Mutating a minibinder against a homing endonuclease domain protein

The target is the DOD-type homing endonuclease domain-containing protein of Methanopyrus kandleri.

Target sequence: MRYEYGDRDAVEVAVHSEGFAALLRGLGMPEGRKTGRVHVPGLVRRGPDRVALEFLSGLFGADGWISARENRVEVGIAQASPWGESSEFLEGVSSLLKRTTGVYARVLEAGSYETSVDGRRSVFGLGFRGEHVERFLTRVPFEYSVRKRELGLWAGAYLRYRARGGKDAFERFVEERCLPGGLVLDRVVDVERR

Starting binder: GRYLLTVDVTVTEEGNRPHADVRVRPDDPSDPRALATADELAGDVAMAIALLVYEASTDDPDERPPLPDVVRAHREPVAEVVEMVRRALAAAS

Modelled complex:
Amino acid sequence: MRYEYGDRDAVEVAVHSEGFAALLRGLGMPEGRKTGRVHVPGLVRRGPDRVALEFLSGLFGADGWISARENRVEVGIAQASPWGESSEFLEGVSSLLKRTTGVYARVLEAGSYETSVDGRRSVFGLGFRGEHVERFLTRVPFEYSVRKRELGLWAGAYLRYRARGGKDAFERFVEERCLPGGLVLDRVVDVERR
Amino acid sequence: GRYLLTVDVTVTEEGNRPHADVRVRPDDPSDPRALATADELAGDVAMAIALLVYEASTDDPDERPPLPDVVRAHREPVAEVVEMVRRALAAAS
């Protein structure tokens, strides 16, 4: 992909149709959320916090993003809606996050795309970063994704490292202090005793 | 078979936040499978990029980077998402 500020670039992508469909499902973008027709179930909205946390864990594990790079750690999720409509689903998710974890995450329109079938669609994002990510991860593990769980554990430790005055970029922190499966070395002295 | 798809990503600023517009076009627009694949890719790319764009817009104005930094942040995250899709496609072939 070529990209310039304020301009369009064209990129050719060779896609194997059946393998690509499996990949898109692996990215966790279900058809309903792309159309804006999905709502947070009433049993989740009005139920005990434990039910809402399980819903969030499954949702973010399947469809959420965690991004950790340089000095930033961010978590979010996106949904498409018909052009000109809001995302009631993401507003519901925002309310659950506030209630169950104390995370404040606003829903903002962040993009659009064209389809051959329905024309233009709006894309809404919901995200949070820094201490909100640490707060989130204390209550909401990523389910159904080994890689997101691993990255979440590393990112949580990185945020604590930064809070204590650590200055390395995330990539260097991972290279020097992290092991597969989300394990993190605390200091050389502690590692030798384990 | 494979489909040849052109992915266009335009990042602009609307008000005080970035906005990403994604279009995907197949070489053969008469093939309904190619069209469906292009539509799904456009949505998934747009959604993946929207989180990176949303991050740059920040919920807290005191944490929002200056406009030049916001523009710089868009180029790198957009490239990362597209590269991830490219790598995953190569692995699935």
């Amino acid at each position: 992909m070529r990209y310039e500020y304020g301009d369009r670039d064209a990129v050719e992508v060779a896609v194997h149709s059946e393998g690509f469909a499996a990949l898109l499902r692996g990215l966790g973008m279900p058809e309903g959320r792309k159309t804006g027709r999905v709502h947070v179930p009433g049993l989740v909205r009005r139920g005990p916090d434990r039910v809402a946390l399980e819903f969030l864990s499954g949702l973010f594990g399947a469809d959420g993003w965690i991004s950790a790079r340089e000095n930033r750690v961010e978590v979010g999720i996106a949904q498409a809606s018909p052009w000109g409509e809001s995302s009631e689903f993401l507003e519901g998710v925002s309310s659950l996050l506030k209630r169950t974890t104390g995370v404040y995450a606003r829903v903002l329109e962040a993009g659009s795309y064209e389809t051959s079938v329905d024309g233009r669609r709006s894309v809404f994002g919901l995200g949070f970063r820094g201490e909100h990510v640490e707060r989130f991860l204390t209550r909401v593990p990523f389910e159904y994704s080994v890689r997101k769980r691993e990255l979440g554990l590393w990112a949580g430790a990185y945020l604590r490292y930064r809070a204590r005055g650590g200055k390395d970029a995330f990539e260097r922190f991972v290279e020097e202090r992290c092991l597969p499966g989300g394990l993190v070395l605390d200091r050389v002295v502690d590692v030798e005793r384990r | 078979g494979r489909y040849l798809l052109t992915v266009d990503v335009t990042v602009t600023e609307e008000g005080n936040r970035p906005h990403a517009d994604v279009r995907v076009r197949p070489d053969d627009p008469s093939d309904p499978r190619a069209l469906a694949t292009a539509d799904e890719l456009a949505g998934d790319v747009a959604m993946a990029i929207a989180l990176l764009v949303y991050e740059a817009s920040t919920d807290d104005p005191d944490e929002r980077p200056p406009l030049p930094d916001v523009v710089r942040a868009h180029r790198e995250p957009v490239a990362e998402v597209v590269e991830m899709v490219r790598r995953a496609l190569a692995a699935a072939s």

Every structure and outcome here is computed rather than measured.

1. Is the binder predicted to bind better with D to T at position 8, a first-strand site with no steady target contact? Result: No, predicted binding is about the same, and the starting design remains the incumbent, the best so far. The pose shifts and some contacts change elsewhere, but threonine finds no lasting partner either.

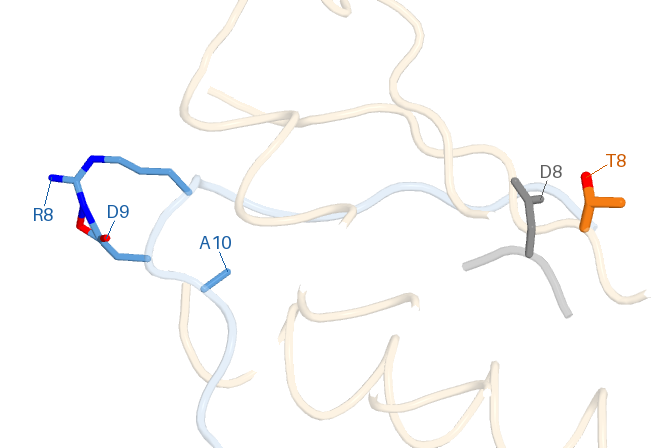
D to T at position 8, with the old side chain gray, the new one orange and the target's R8, D9 and A10 blue. The close-ups each come from a single predicted structure, whose polar contacts are dashed; some don't hold up in repeat predictions, and the text doesn't count them.

2. Is computed binding impaired by A to I at position 42, where the binder's first helix rests on the target's Y113? Result: Yes, it is predicted to suffer, and the incumbent stays. The candidate has no reliable pose; perhaps branched isoleucine needs more room than the tyrosine ring leaves.

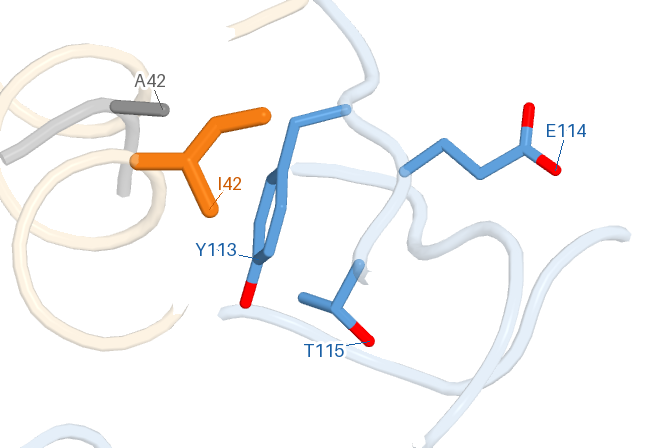
A to I at position 42, with the target's Y113, E114 and T115.

3. Had the binder carried T to V at position 6, a first-strand site without a steady partner, would it be expected to hold on more firmly? Result: No, the modelled hold is about as before, so threonine stays. Replacing its hydroxyl with a methyl creates no steady contact there, though the binder's V7 now meets the target's V13.

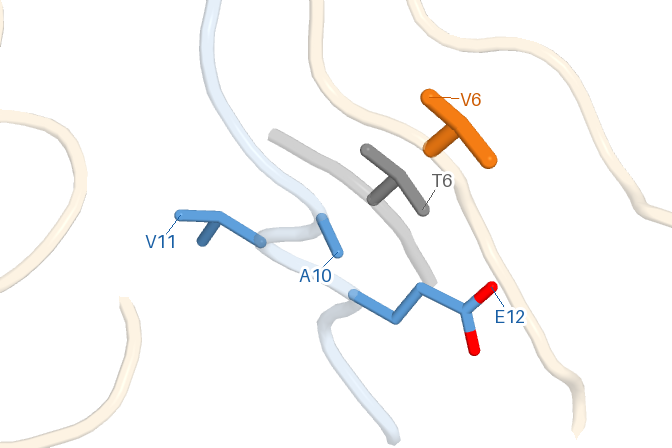
T to V at position 6, with the target's A10, V11 and E12.

4. Does modelled binding improve with D to V at position 21, a second-strand residue hydrogen-bonded to the target's S112? Result: No, the prediction is about the same, and aspartate stays. Valine only grazes the target's S112 and R120, suggesting that the hydrogen bond is dispensable.

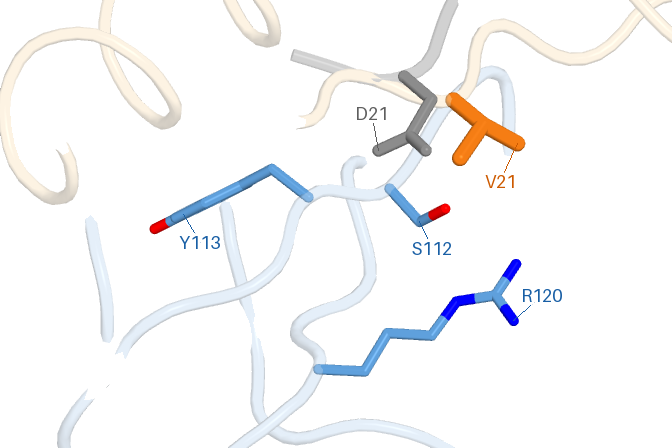
D to V at position 21, with the target's S112, Y113 and R120.

5. Is computed binding weakened by V to I at position 82, a second-helix site with no lasting target contact? Result: No, it is predicted to be preserved, and the incumbent stands. The extra carbon brings this position no partner.

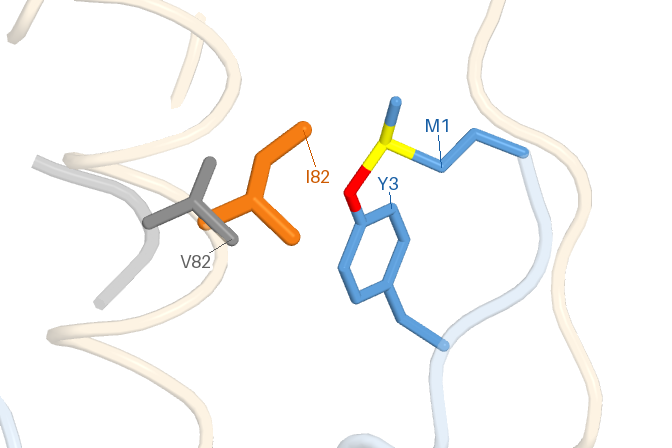
V to I at position 82, with the target's M1 and Y3.

6. Would the modelled hold be firmer with T to S at position 58, a loop residue hydrogen-bonded to the target's R129? Result: No, the expected hold is similar, so threonine remains. Serine keeps a hydroxyl but only brushes R129, so the original bond probably contributes little.

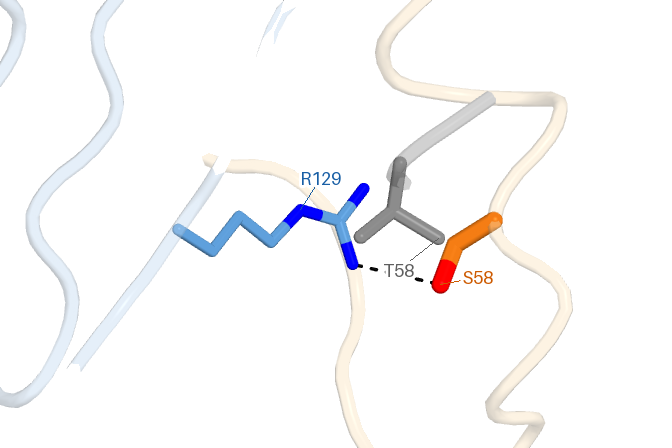
T to S at position 58, with the target's R129.

7. Is the binder expected to bind better with H to F at position 19, where its second strand lies against the target's A110 and G111? Result: Yes, predicted binding is better, and this candidate becomes the incumbent. Phenylalanine covers the target's strand from E109 to S112, although the binder's R23 loses its salt bridge to the target's E114. A larger, less polar ring probably suits the flat surface offered by alanine and glycine.

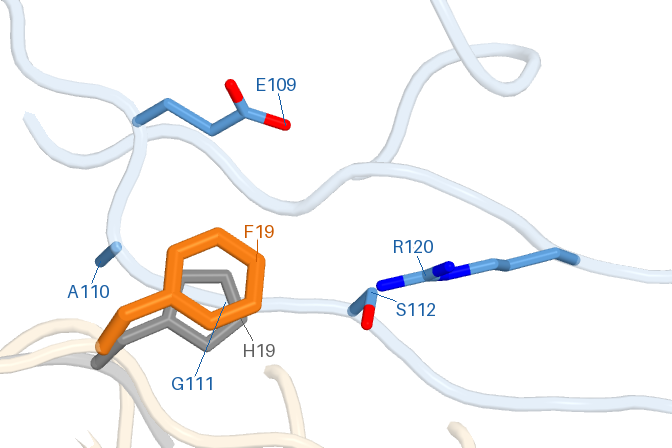
H to F at position 19, with the target's E109 to S112 and R120.

8. Is modelled binding impaired by A to Y at position 20 together with V to W at position 22? These second-strand residues pair with the target's backbone, the first at A110 and S112, the second at S112 and E114. Result: Yes, the predicted loss is large, and neither mutation is kept. No dependable pose emerges. Bulky rings may obstruct strand pairing, but their separate effects are unresolved.

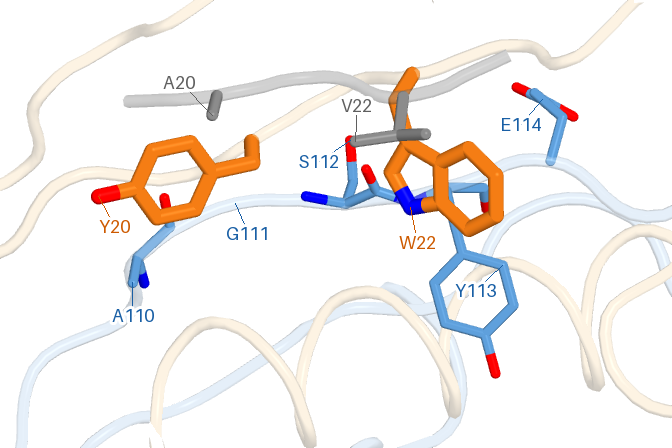
A to Y at position 20 and V to W at position 22, with the target's A110 to E114.

9. Would the binder be expected to hold on more firmly with V to H at position 7 and L to R at position 51? Its first-strand V7 has no steady partner, while its first-helix L51 leans on the target's W65. Result: No, far less firmly by prediction, and the incumbent stays. The pose is uncertain. Arginine may be costly to bury, or histidine may disturb the fold.

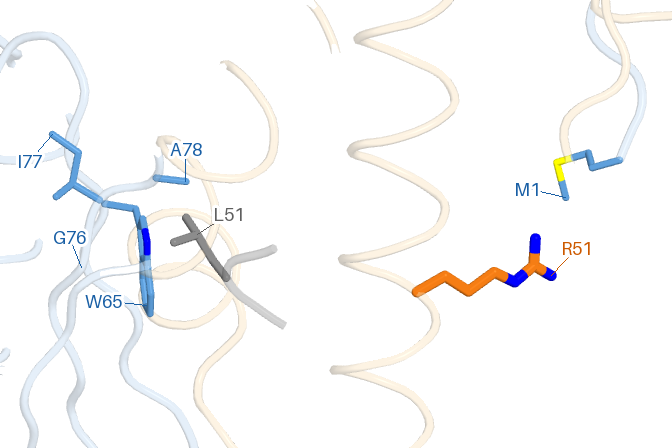
L to R at position 51, with the target's W65, G76, I77 and A78.

10. Does predicted binding improve with R to Q at position 23 and A to G at position 46? The binder's second-strand R23 touches the target's E114, and its first-helix A46 touches the target's Y113. Result: No, computed binding is worse, and both are dropped. No trustworthy pose shows why. Glycine removes a packing methyl and can loosen a helix, while glutamine gives up a charge complementary to E114.

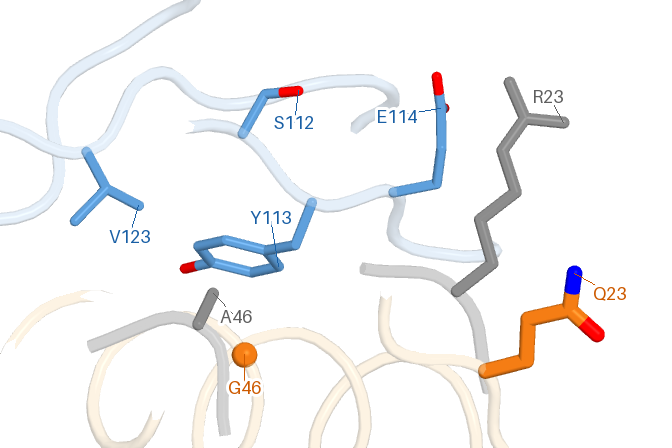
R to Q at position 23 and A to G at position 46, with the target's Y113 and E114.

11. Does computed binding suffer from M to L at position 84, a second-helix site without steady target contact? Result: No, it is expected to hold level, and methionine stays. Leucine also lacks a partner. In the shifted pose, the target's R69 gains a salt bridge with the binder's E55 and no longer sits near the binder's like-charged R86, without evident benefit.

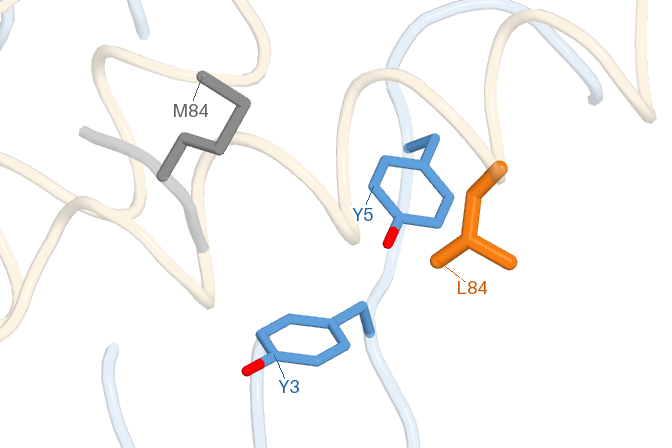
M to L at position 84, with the target's Y3 and Y5.

12. Would the predicted grip be firmer with F to Y at position 19, whose ring covers the target's E109 to S112? Result: No, the modelled grip is much the same, so phenylalanine stays. Tyrosine retains most of the packing and hydrogen-bonds to the target's S112 and G111 backbone. Those bonds may merely repay the cost of taking its hydroxyl out of water.

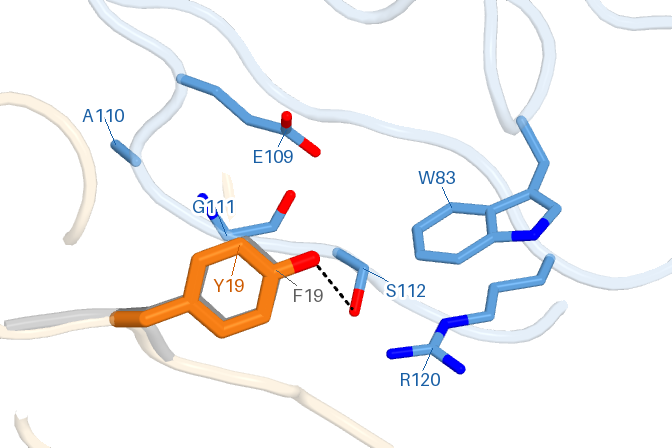
F to Y at position 19, with the target's W83, E109 to S112 and R120.

13. Is the binder predicted to bind better with L to P at position 51 and P to D at position 66? Its helical L51 touches the target's W65, and its loop residue P66 touches the target's S67 and R69. Result: Yes, computed binding improves, and both mutations enter the incumbent. Proline still meets W65, while aspartate has no steady partner. The binder's E55 bridges to R69, but that also happens in candidate 11 without a gain. Relocating a proline may reshape the helix and loop, though neither mutation can be credited alone.

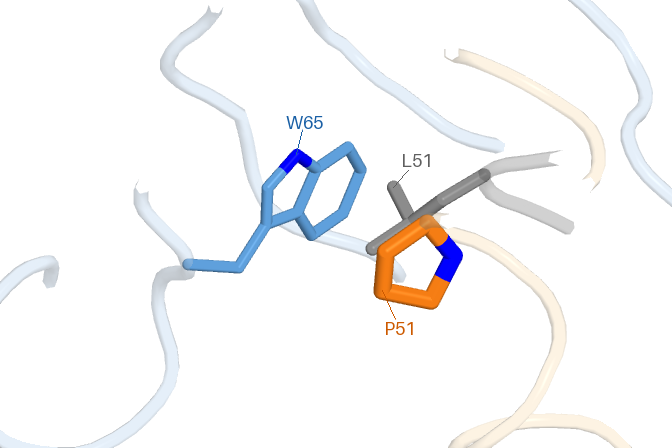
L to P at position 51, with the target's W65.

14. Is predicted binding impaired by R to M at position 75, a second-helix site with no regular target partner? Result: No, computed binding is preserved, and the incumbent stands. Methionine makes no steady contact either, and a new salt bridge from the binder's E40 to the target's R25 brings no clear advantage.

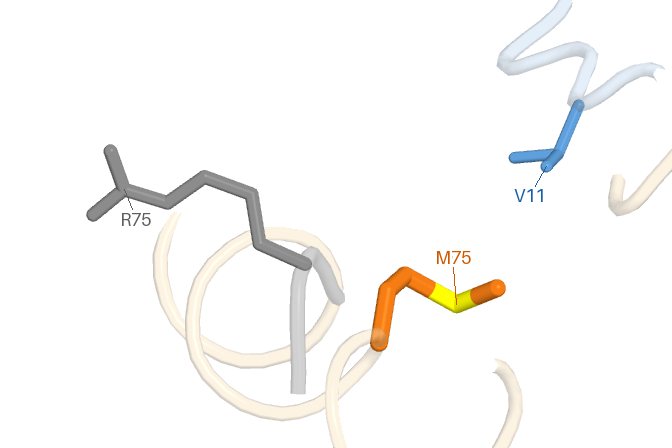
R to M at position 75, with the target's V11.

15. Had the binder carried H to V at position 74, another second-helix site lacking steady target contact, would it be expected to hold on more firmly? Result: Yes, the predicted hold is far firmer, making this candidate the incumbent. Valine has no target partner either, but the pose shifts: the binder's D59 forms a salt bridge with the target's R129, which loses a hydrogen bond to the binder's Y54, and the binder's E55 settles against the target's E74. These contacts do not readily explain so large a gain; valine may improve the binder's internal packing.

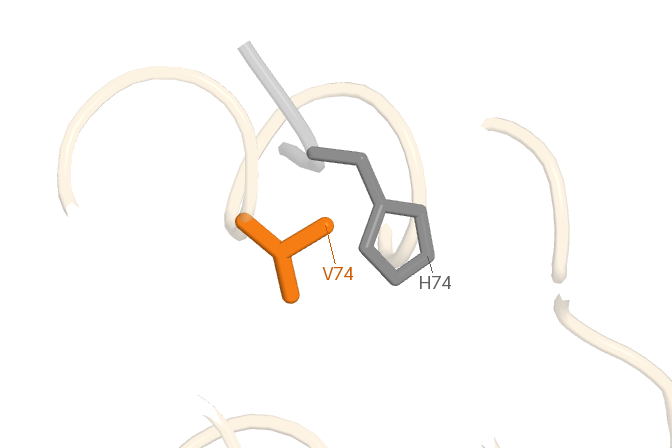
H to V at position 74, with no target residue near enough to draw.

16. Does modelled binding improve with A to P at position 20 and V to H at position 85? The binder's A20 pairs with the target's backbone at A110 and S112, while its second-helix V85 has no steady partner. Result: No, predicted binding is worse, and neither is kept. Proline, lacking an amide hydrogen, keeps the S112 bond but only rests against the target's A110 and G111. Histidine reaches the target's H16. Incomplete strand pairing is a plausible cause, though histidine may contribute.

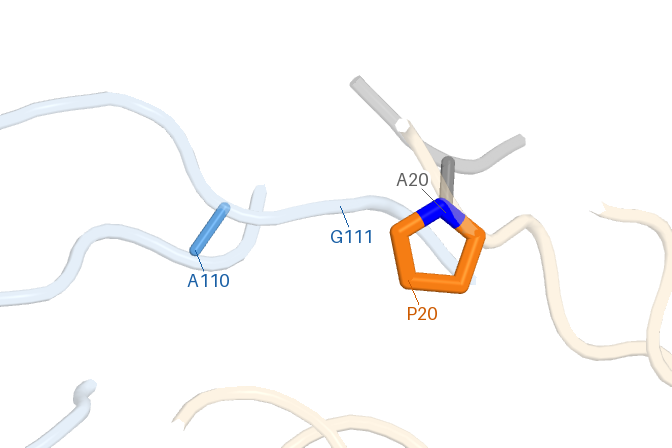
A to P at position 20, with the target's A110 and G111.

17. Is computed binding impaired by V to A at position 22, whose backbone pairs with the target's S112 and E114? Result: Yes, severely in the prediction, so valine stays. No convincing pose is found. Alanine can make the same backbone bonds, so valine's bulk and preference for strands probably matter.

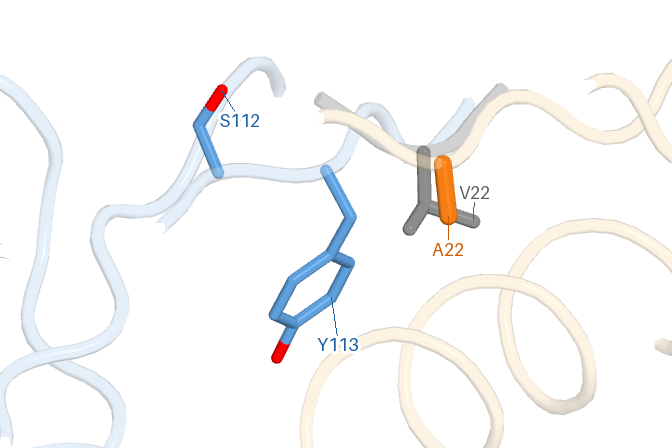
V to A at position 22, with the target's S112 and Y113.

18. Would the expected hold be firmer with V to Y at position 22, the same partner of the target's S112 and E114? Result: No, the modelled hold is far weaker, and the incumbent remains. Tyrosine keeps the S112 bond and touches the target's Y113, but loses the E114 bond; the binder's D59 also loses its salt bridge. With smaller and larger replacements both faring badly, this site appears to need a closely fitting side chain.

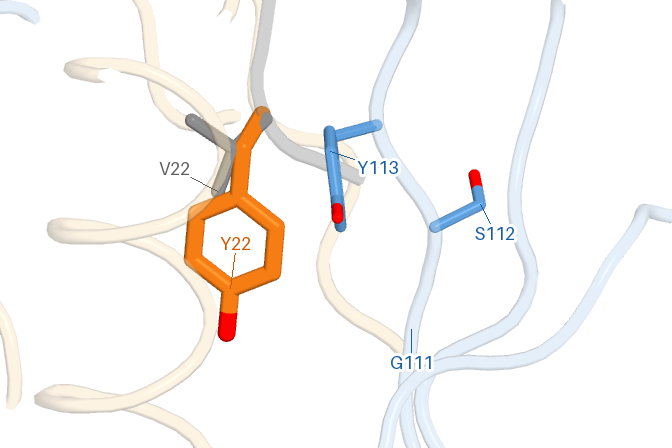
V to Y at position 22, with the target's G111, S112 and Y113.

The overall best is candidate 15, predicted to bind far better than the start, with a confidently modelled interface. It carries H to F at position 19, L to P at position 51, P to D at position 66 and H to V at position 74.

Final binder: GRYLLTVDVTVTEEGNRPFADVRVRPDDPSDPRALATADELAGDVAMAIAPLVYEASTDDPDERPDLPDVVRAVREPVAEVVEMVRRALAAAS

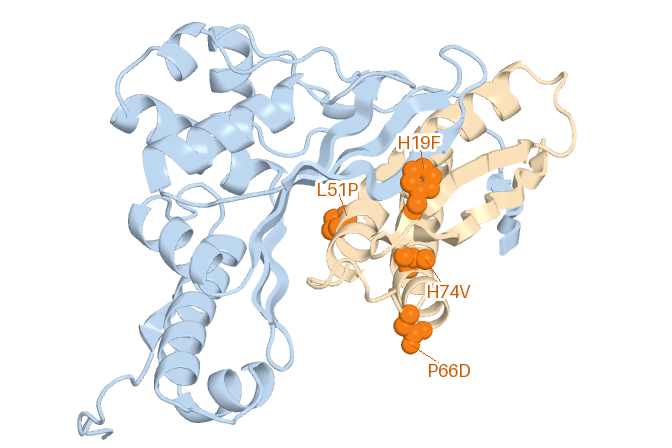
The final complex, with the target pale blue, the binder pale orange and side chains that differ from the start as orange spheres.

What does this target want from a binder? The predictions favor a strand paired with the target's A110 to E114, carrying phenylalanine or tyrosine at binder position 19, alanine at 20 and valine at 22. Along the binder's first helix, the favored design has D39 hydrogen-bonding to the target's S116, small A42 and A46 against its Y113, hydrophobic M47 against its A78, Q79 and V123, and aromatic Y54 across its W65, L108 and G125 to G127. The binder's acidic D59 meets the target's R129. Proline at 51 and aspartate at 66 are favored as a pair, and valine at 74 is strongly favored despite making no steady target contact.

The predictions argue against shrinking or enlarging binder position 22 and adding bulk at 42. On the weaker evidence of paired mutations, they also discourage proline or tyrosine at 20, glycine at 46 and arginine at 51. Overall, they appear to reward shape and strand pairing more than any single side-chain hydrogen bond or salt bridge.